# Reading a nanobody interface on CowN

The target is CowN, a bacterial protein that helps sustain nitrogen fixation. The site studied here is a helical surface with an adjoining loop, and the binder is a 120-residue nanobody.

Target sequence: MTRPNLHPDAANARYISFKDLDCDGNARLVMNLIEEFTADPAQKSPFWDYFLGKRNPKSGPKPDDLFLIHANINQIRELFEECGDDEAQDLLTWVEEACC

Starting nanobody: QVQLQESGGGLVQAGGSLRLSCAASGSVRSLEAVDWDRQAPGKQRELVATIFSDGSTNYADSVKGRFTISRDNAKNTVYLQMNSLKPEDTAVYYCNAFILTTTGEKEYYWGQGTQVTVSS

A model of the two together, with the target as the first chain:
Amino acid sequence: MTRPNLHPDAANARYISFKDLDCDGNARLVMNLIEEFTADPAQKSPFWDYFLGKRNPKSGPKPDDLFLIHANINQIRELFEECGDDEAQDLLTWVEEACC
Amino acid sequence: QVQLQESGGGLVQAGGSLRLSCAASGSVRSLEAVDWDRQAPGKQRELVATIFSDGSTNYADSVKGRFTISRDNAKNTVYLQMNSLKPEDTAVYYCNAFILTTTGEKEYYWGQGTQVTVSS
């Protein structure tokens, strides 16, 4: 049986597999990682408030996850590098290169 | 209730300049961040420039050195000065803003867009 919550060790990072997902699926996985990493108070910032707010605008069309990722790729890369998650960094590189 | 209104678009020859304006009205305490995005027909949207409440800015590589984003806090207005325009800059330009409202909430809004057309 699969557990519904995070594993207590690096096993969650190893469950990041982009070979079974398309661009939209991998973009959603990147967004989930951003939410996970920025839930840490040490990673809170006005930039991440602004970024996550874009997903739920009060008016106008909701931007898709790929747009948000490509538009902010450098900030996301810095976050993933700071958190030291090599699999997250590989996923981000795949999205950047394969999902134009 | 908040509304964003873009203006300043139009037709311009390559090498020319335009200045876009984005004015926020309604229950606005402050503009925490304002983006300019653009979308050409059949293309994905692209973030062009951002200005934050502390005055810091970011630009897409494709516009660095040519475009300047600025703000006028007294008017709750953000500008995009676009110089050395190229045909590939042709798009609908949207402002969108992360706004601290008068009730203390932070909310994200999009404008309706303004057309910029750069002819060769």

Numbering runs sequentially along each chain, not by an antibody scheme. The target's helices present P46, F47, D49, Y50, G53, K54, F67, A71, N72 and Q75, while its loop includes P57 through P61, and P63. All structures and outcomes here are computed predictions, untested by experiment.

Each candidate makes one or more replacements in the incumbent, the best design so far, and is compared with it.

## Candidate 1

Problem: Should T50W, in CDR2, be considered a downgrade from the starting design?

Solution: No, a predicted upgrade, and it becomes the incumbent. The binder's threonine packs and hydrogen-bonds with target Y50. Tryptophan only grazes target Y50 and Q75, though binder F52 now reaches target P46. These sparse contacts do not readily explain the gain.

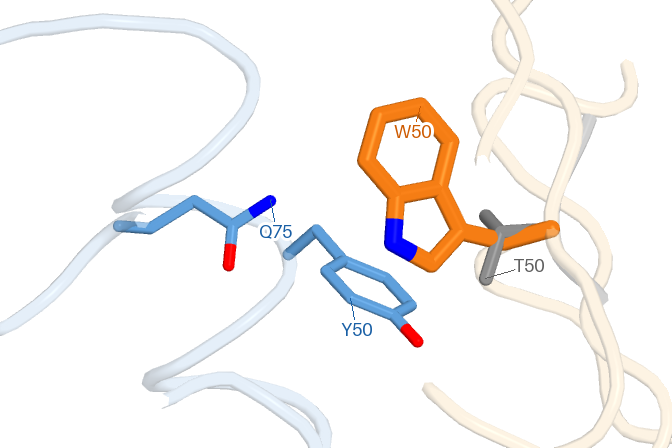
T50W beside target Y50 and Q75, with the old side chain gray, the new one orange and target residues blue. Dashes in these pictures mark polar contacts in a single prediction; the text goes by what most predictions agree on, which may be fewer bonds.

## Candidate 2

Problem: Is F52I, in CDR2, a favourable change for binding?

Solution: Yes, it is predicted to be favourable and is carried forward. Isoleucine keeps phenylalanine's packing against target P46, F47 and Y50. Binder W50 gains a hydrogen bond to target N72 and packs against Q75, although binder D35 loses its salt bridge to target K54. The smaller side chain may give the tryptophan room to settle.

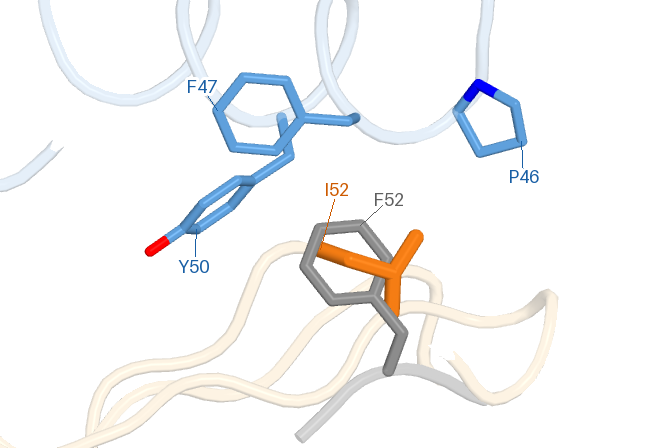
F52I with target P46, F47 and Y50.

## Candidate 3

Problem: Does Y109D, in CDR3, make a stronger binder, a weaker one, or no change?

Solution: No change is predicted, so Y109 stays. Tyrosine rests against target K58, whereas aspartate only brushes K58 and S59, forming no salt bridge. Binder W110 loses its contacts with target S59 while the D35 bridge returns, perhaps an even trade.

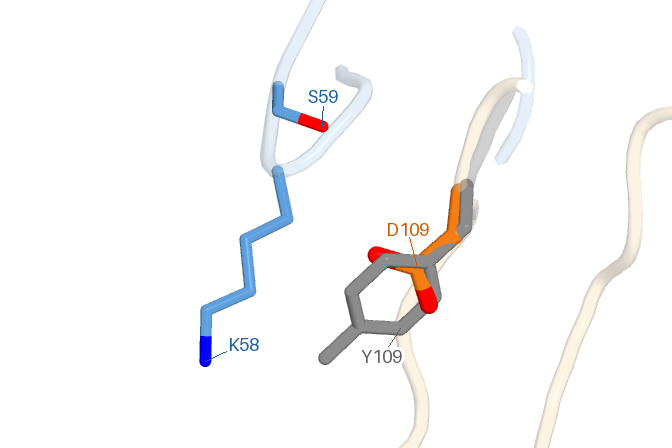
Y109D with target K58 and S59.

## Candidate 4

Problem: Does the reversion W50T favour binding or disfavour it?

Solution: It strongly disfavours predicted binding. Threonine recovers its hydrogen bond to target Y50 but gives up tryptophan's contacts with F47, N72 and Q75. A large ring system apparently spans this helical surface as a small side chain cannot.

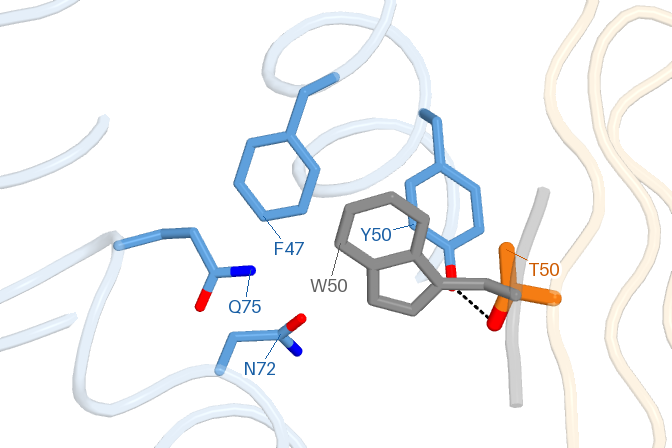
W50T with target F47, Y50, N72 and Q75.

## Candidate 5

Problem: Is W50I/Y108D, in CDR2 and CDR3, a gain, a loss, or neutral?

Solution: A large predicted loss. Of tryptophan's partners, isoleucine retains only target Y50. Binder D108 keeps tyrosine's contacts with target K54, P57 and the K58 backbone, but no longer touches Y50. Both replacements remove an aromatic ring, and their effects cannot be separated here.

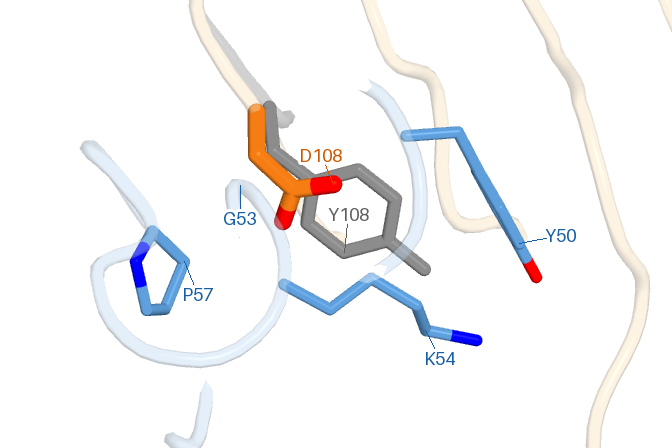
Y108D with target Y50, G53, K54 and P57.

## Candidate 6

Problem: Would E107D, in CDR3, be a step down from the incumbent?

Solution: No, a predicted step up, and it is adopted. Glutamate forms a salt bridge with target K58, while the shorter aspartate hydrogen-bonds to that lysine's backbone and still packs against it.

Binder E105 takes over the bridge to K58, and binder D35 and D37 both pair with target K54. This rearrangement seems to outweigh the contacts that binder Y108 and Y109 lose with the target loop.

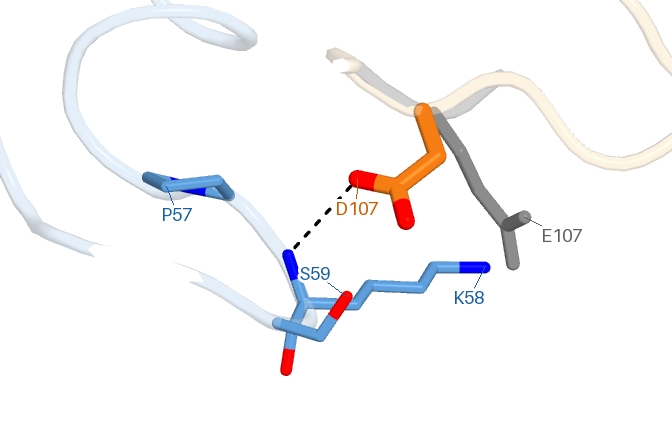
E107D with target P57, K58 and S59.

## Candidate 7

Problem: Could you say whether T103S/K106Q, both in CDR3, helps binding?

Solution: The prediction is neutral, and the incumbent stands. Neither threonine nor serine at binder position 103 touches the target steadily. Glutamine gives up binder K106's salt bridge with target D49 and just skims K58, suggesting that this bridge contributes little.

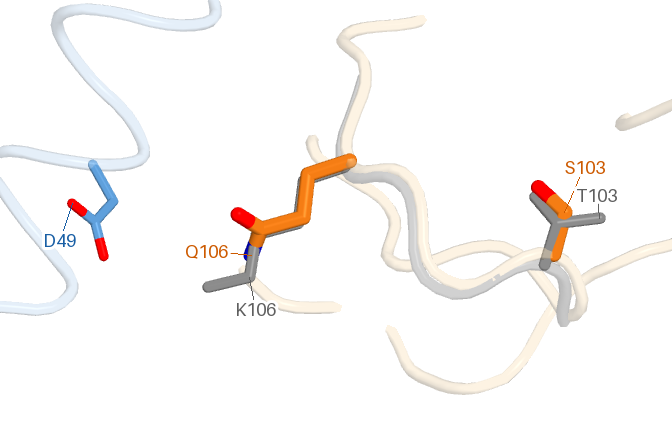
T103S/K106Q with target D49.

## Candidate 8

Problem: Where does S53I/E105Y, in CDR2 and CDR3, belong: stronger, weaker, or unchanged?

Solution: A stronger binder, as modelled, and both replacements are kept. Isoleucine packs against target P46, which serine hardly reaches. Tyrosine trades glutamate's salt bridge with target K58 for packing against it. Proline's ring and lysine's hydrocarbon stem both suit nonpolar partners, so either replacement could be responsible.

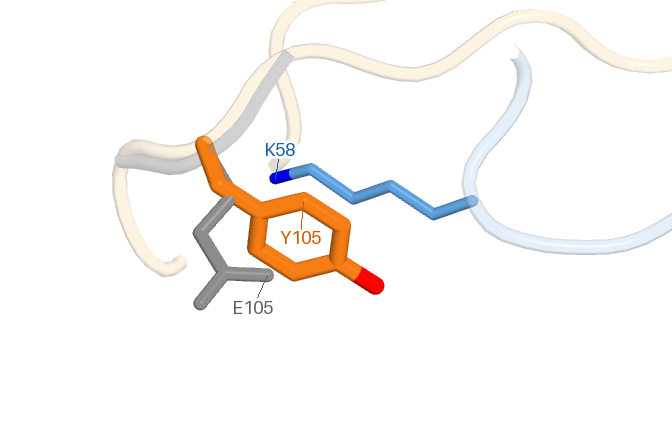
E105Y with target K58.

## Candidate 9

Problem: Does W50I/D107Y work for binding or against it?

Solution: Heavily against it, by prediction. Isoleucine again loses target F47, N72 and Q75. Binder Y107 lies against target K58 but lacks aspartate's hydrogen bond to its backbone. Binder Y108 and Y109 regain loop contacts, while Y105 loses its own. The cost cannot be assigned to one replacement.

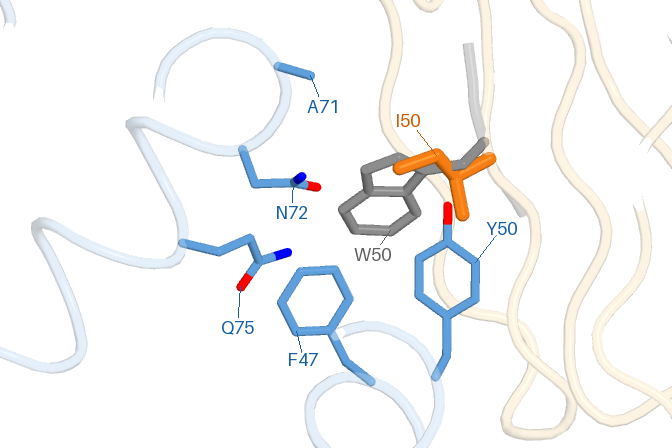
W50I with target F47, Y50, A71, N72 and Q75.

## Candidate 10

Problem: How would you label I53V, in CDR2: gain, loss, or neutral?

Solution: Neutral in the model, so I53 remains. Both side chains pack against target P46, and a branched nonpolar group of either size appears sufficient.

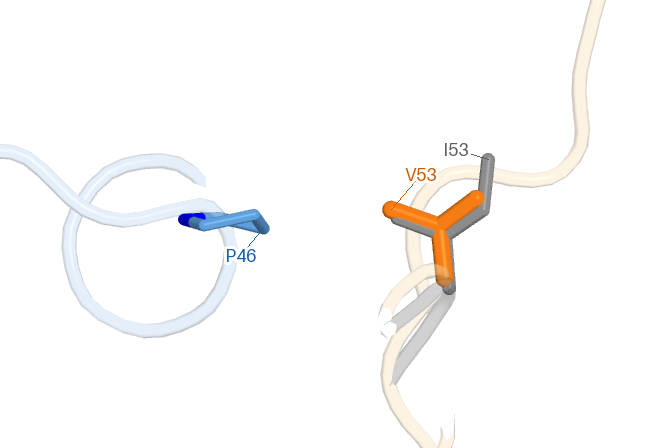
I53V with target P46.

## Candidate 11

Problem: Should Y108N, in CDR3, count as a downgrade?

Solution: Yes, a large predicted downgrade. In the incumbent, the binder's tyrosine packs against target Y50 and K54 and hydrogen-bonds to K54. Asparagine offers only a hydrogen bond to the backbone of target G53, and binder W110 loses target P63. One polar contact seems a poor substitute for the ring.

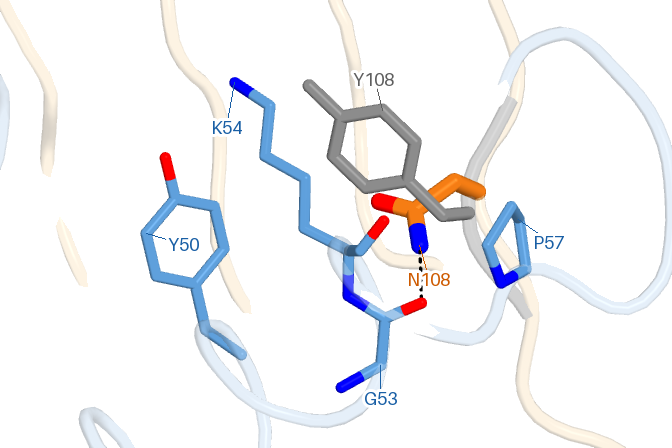
Y108N with target Y50, G53, K54 and P57.

## Candidate 12

Problem: Is Y108Q a favourable replacement?

Solution: No, it is predicted to be very unfavourable. Glutamine reaches target K54 but loses the hydrogen bond to it and the packing against target Y50. Binder D107 and W110 find new loop contacts, though W110 again leaves target P63. With asparagine also faring badly, the position appears to need tyrosine's broad face.

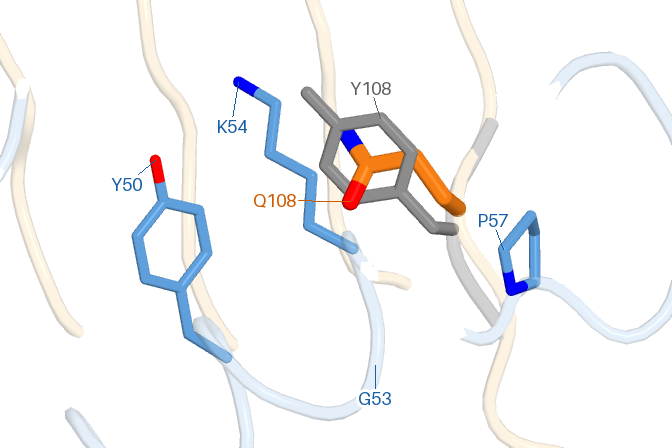
Y108Q with target Y50, G53, K54 and P57.

## Candidate 13

Problem: Is the W50Y variant stronger, weaker, or much the same?

Solution: A weaker binder is predicted. The new tyrosine still packs against target F47 and Y50. It hydrogen-bonds to target Q75 instead of packing there, and loses tryptophan's bond to N72. The drop is milder than with threonine, which suggests that one aromatic ring does part of tryptophan's job.

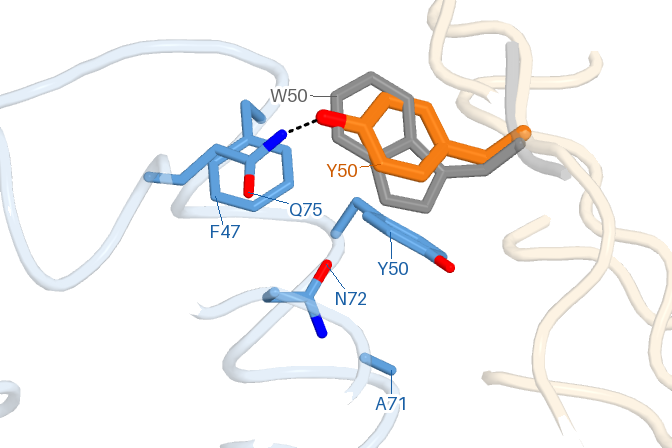
W50Y with target F47, Y50, A71, N72 and Q75.

## Candidate 14

Problem: Does I52Y favour binding or disfavour it?

Solution: The model disfavours it sharply. Isoleucine sits against target P46, F47 and Y50, but the tyrosine variant cannot be placed reliably, leaving its contacts unknown. Since phenylalanine also trails isoleucine, this spot may be cramped for a ring, particularly one bearing a hydroxyl.

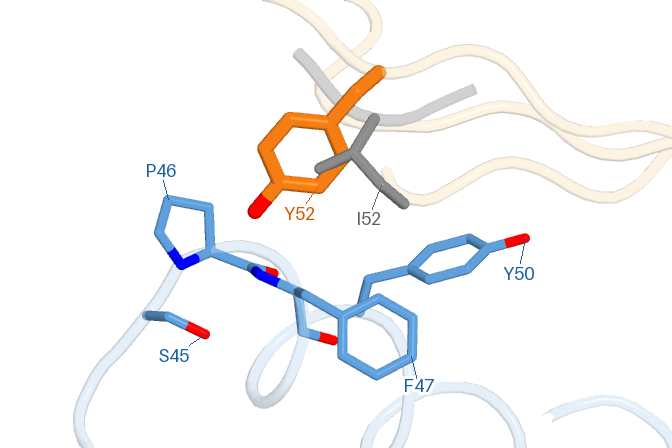
I52Y with target S45, P46, F47 and Y50.

## Candidate 15

Problem: Is D107G best labelled a gain, a loss, or neutral?

Solution: A large computed loss. Glycine scarcely touches target K58 and lacks aspartate's hydrogen bond to its backbone. Binder Y108 also loses its bond to target K54. Removing the side chain probably takes away an anchor and loosens CDR3.

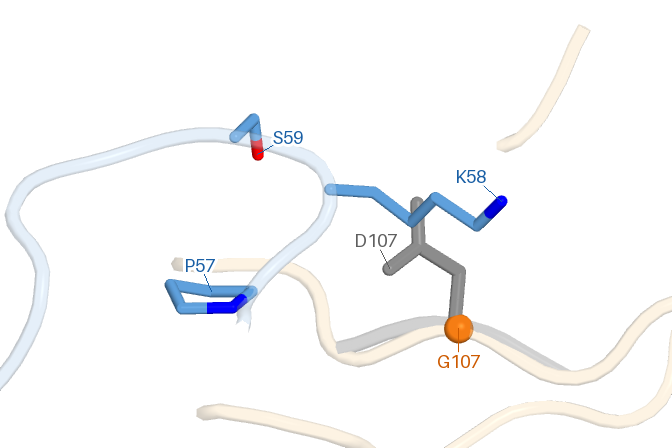
D107G with target P57, K58 and S59.

## Candidate 16

Problem: Is D107P a downgrade from the incumbent?

Solution: Yes, a steep one in the prediction, with no dependable binding arrangement to inspect. Proline cannot reproduce aspartate's side-chain bond to the backbone of target K58, and its rigidity may distort CDR3.

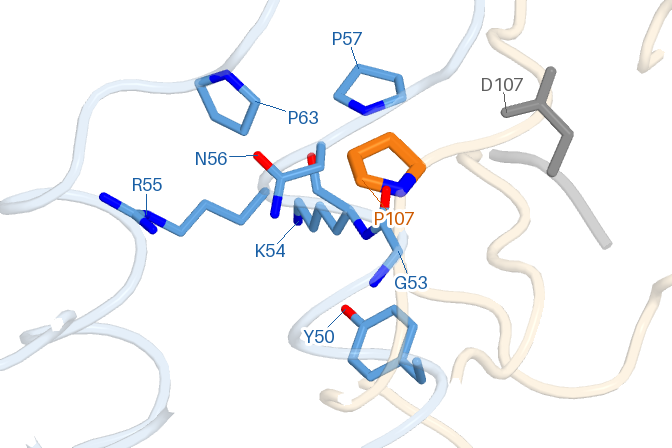
D107P laid onto the incumbent's pose, with target Y50, G53, K54, R55, N56, P57 and P63.

## Candidate 17

Problem: Would D35E, in CDR1, be favourable for binding?

Solution: No, it is modelled as highly unfavourable. Glutamate keeps aspartate's hydrogen bond to target Y50 and salt bridge with K54. Its packing shifts from Y50 to K54, however, and binder W110 loses target P63. These modest changes hardly explain so large a drop, though the extra length may disturb a close fit.

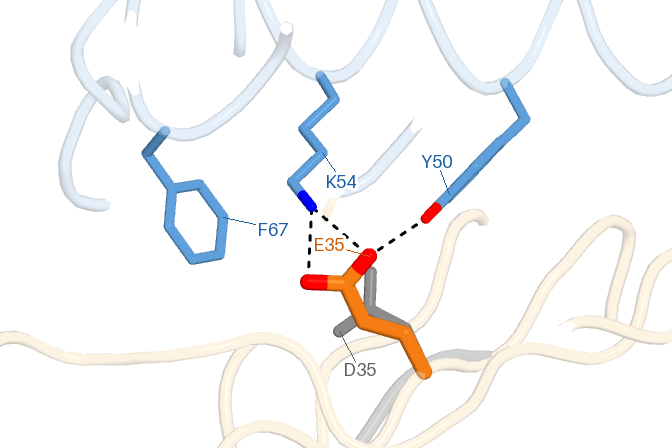
D35E with target Y50, K54 and F67.

## Candidate 18

Problem: Does D35M sort as stronger, weaker, or no change?

Solution: Much weaker by prediction, and the model finds no trustworthy placement. Methionine is longer and uncharged, so it presumably cannot replace aspartate's polar links to target Y50 and K54.

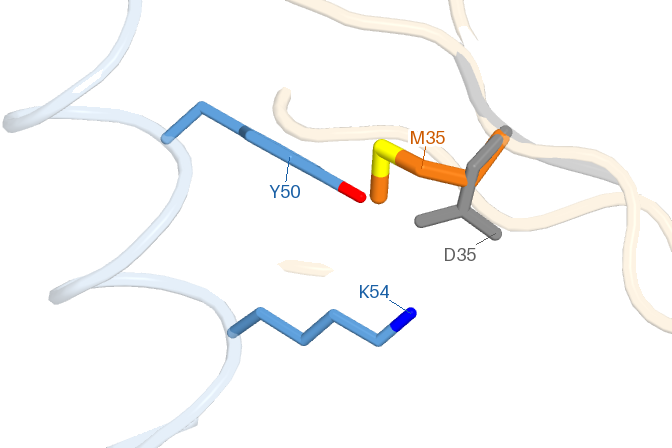
D35M laid onto the incumbent's pose, with target Y50 and K54.

## Candidate 19

Problem: Does D54W, in CDR2, help binding or hinder it?

Solution: It is expected to hinder it severely. The binder's aspartate rests against target P46, whereas the tryptophan variant yields no convincing complex. Crowding is plausible, but there are no reliable contacts to confirm it.

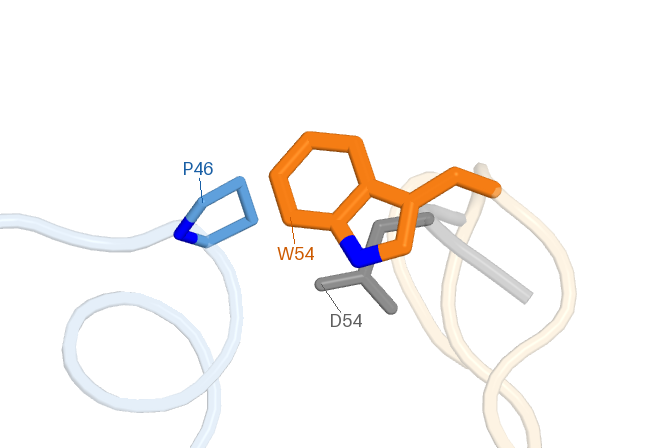
D54W with target P46.

## The resulting design

The best design is candidate 8, carrying T50W/F52I/S53I/E105Y/E107D. It is predicted to be far better than the start, and its interface is modelled with confidence.

Final nanobody: QVQLQESGGGLVQAGGSLRLSCAASGSVRSLEAVDWDRQAPGKQRELVAWIIIDGSTNYADSVKGRFTISRDNAKNTVYLQMNSLKPEDTAVYYCNAFILTTTGYKDYYWGQGTQVTVSS

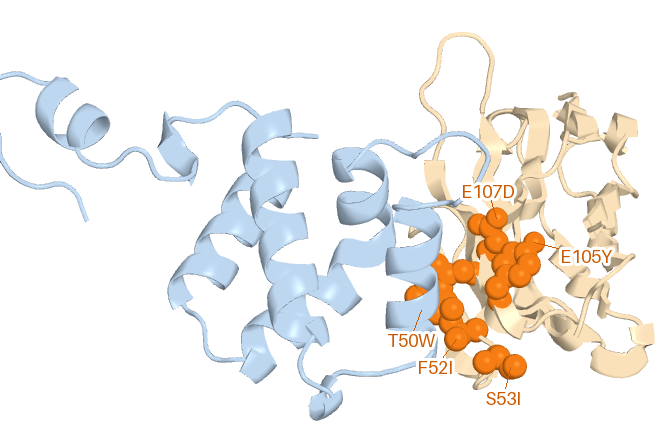
The final complex, with the target pale blue, the binder pale orange and side chains that differ from the start as orange spheres.

## What CowN wants from a binder

On the helices, the predictions favor tryptophan at binder position 50, spanning target F47, Y50, N72 and Q75. Beside it they favor compact nonpolar side chains near target P46: isoleucine at 52, and isoleucine or valine at 53.

Target Y50 and K54 are best served by a short aspartate at binder 35 and a tyrosine at 108, with binder D37 adding a second salt bridge to K54. At the loop, the predictions favor aspartate at binder 107, bonded to the backbone of target K58. Tyrosine at 105 packs against that lysine, though its benefit is seen only together with I53. Binder positions 103, 106 and 109 appear more tolerant.

The predictions argue against smaller side chains at binder 50, amides at 108, rings at 52, tryptophan at 54, longer side chains at 35, and glycine or proline at 107. Matching charge is not enough, since aspartate is preferred to glutamate at both 35 and 107.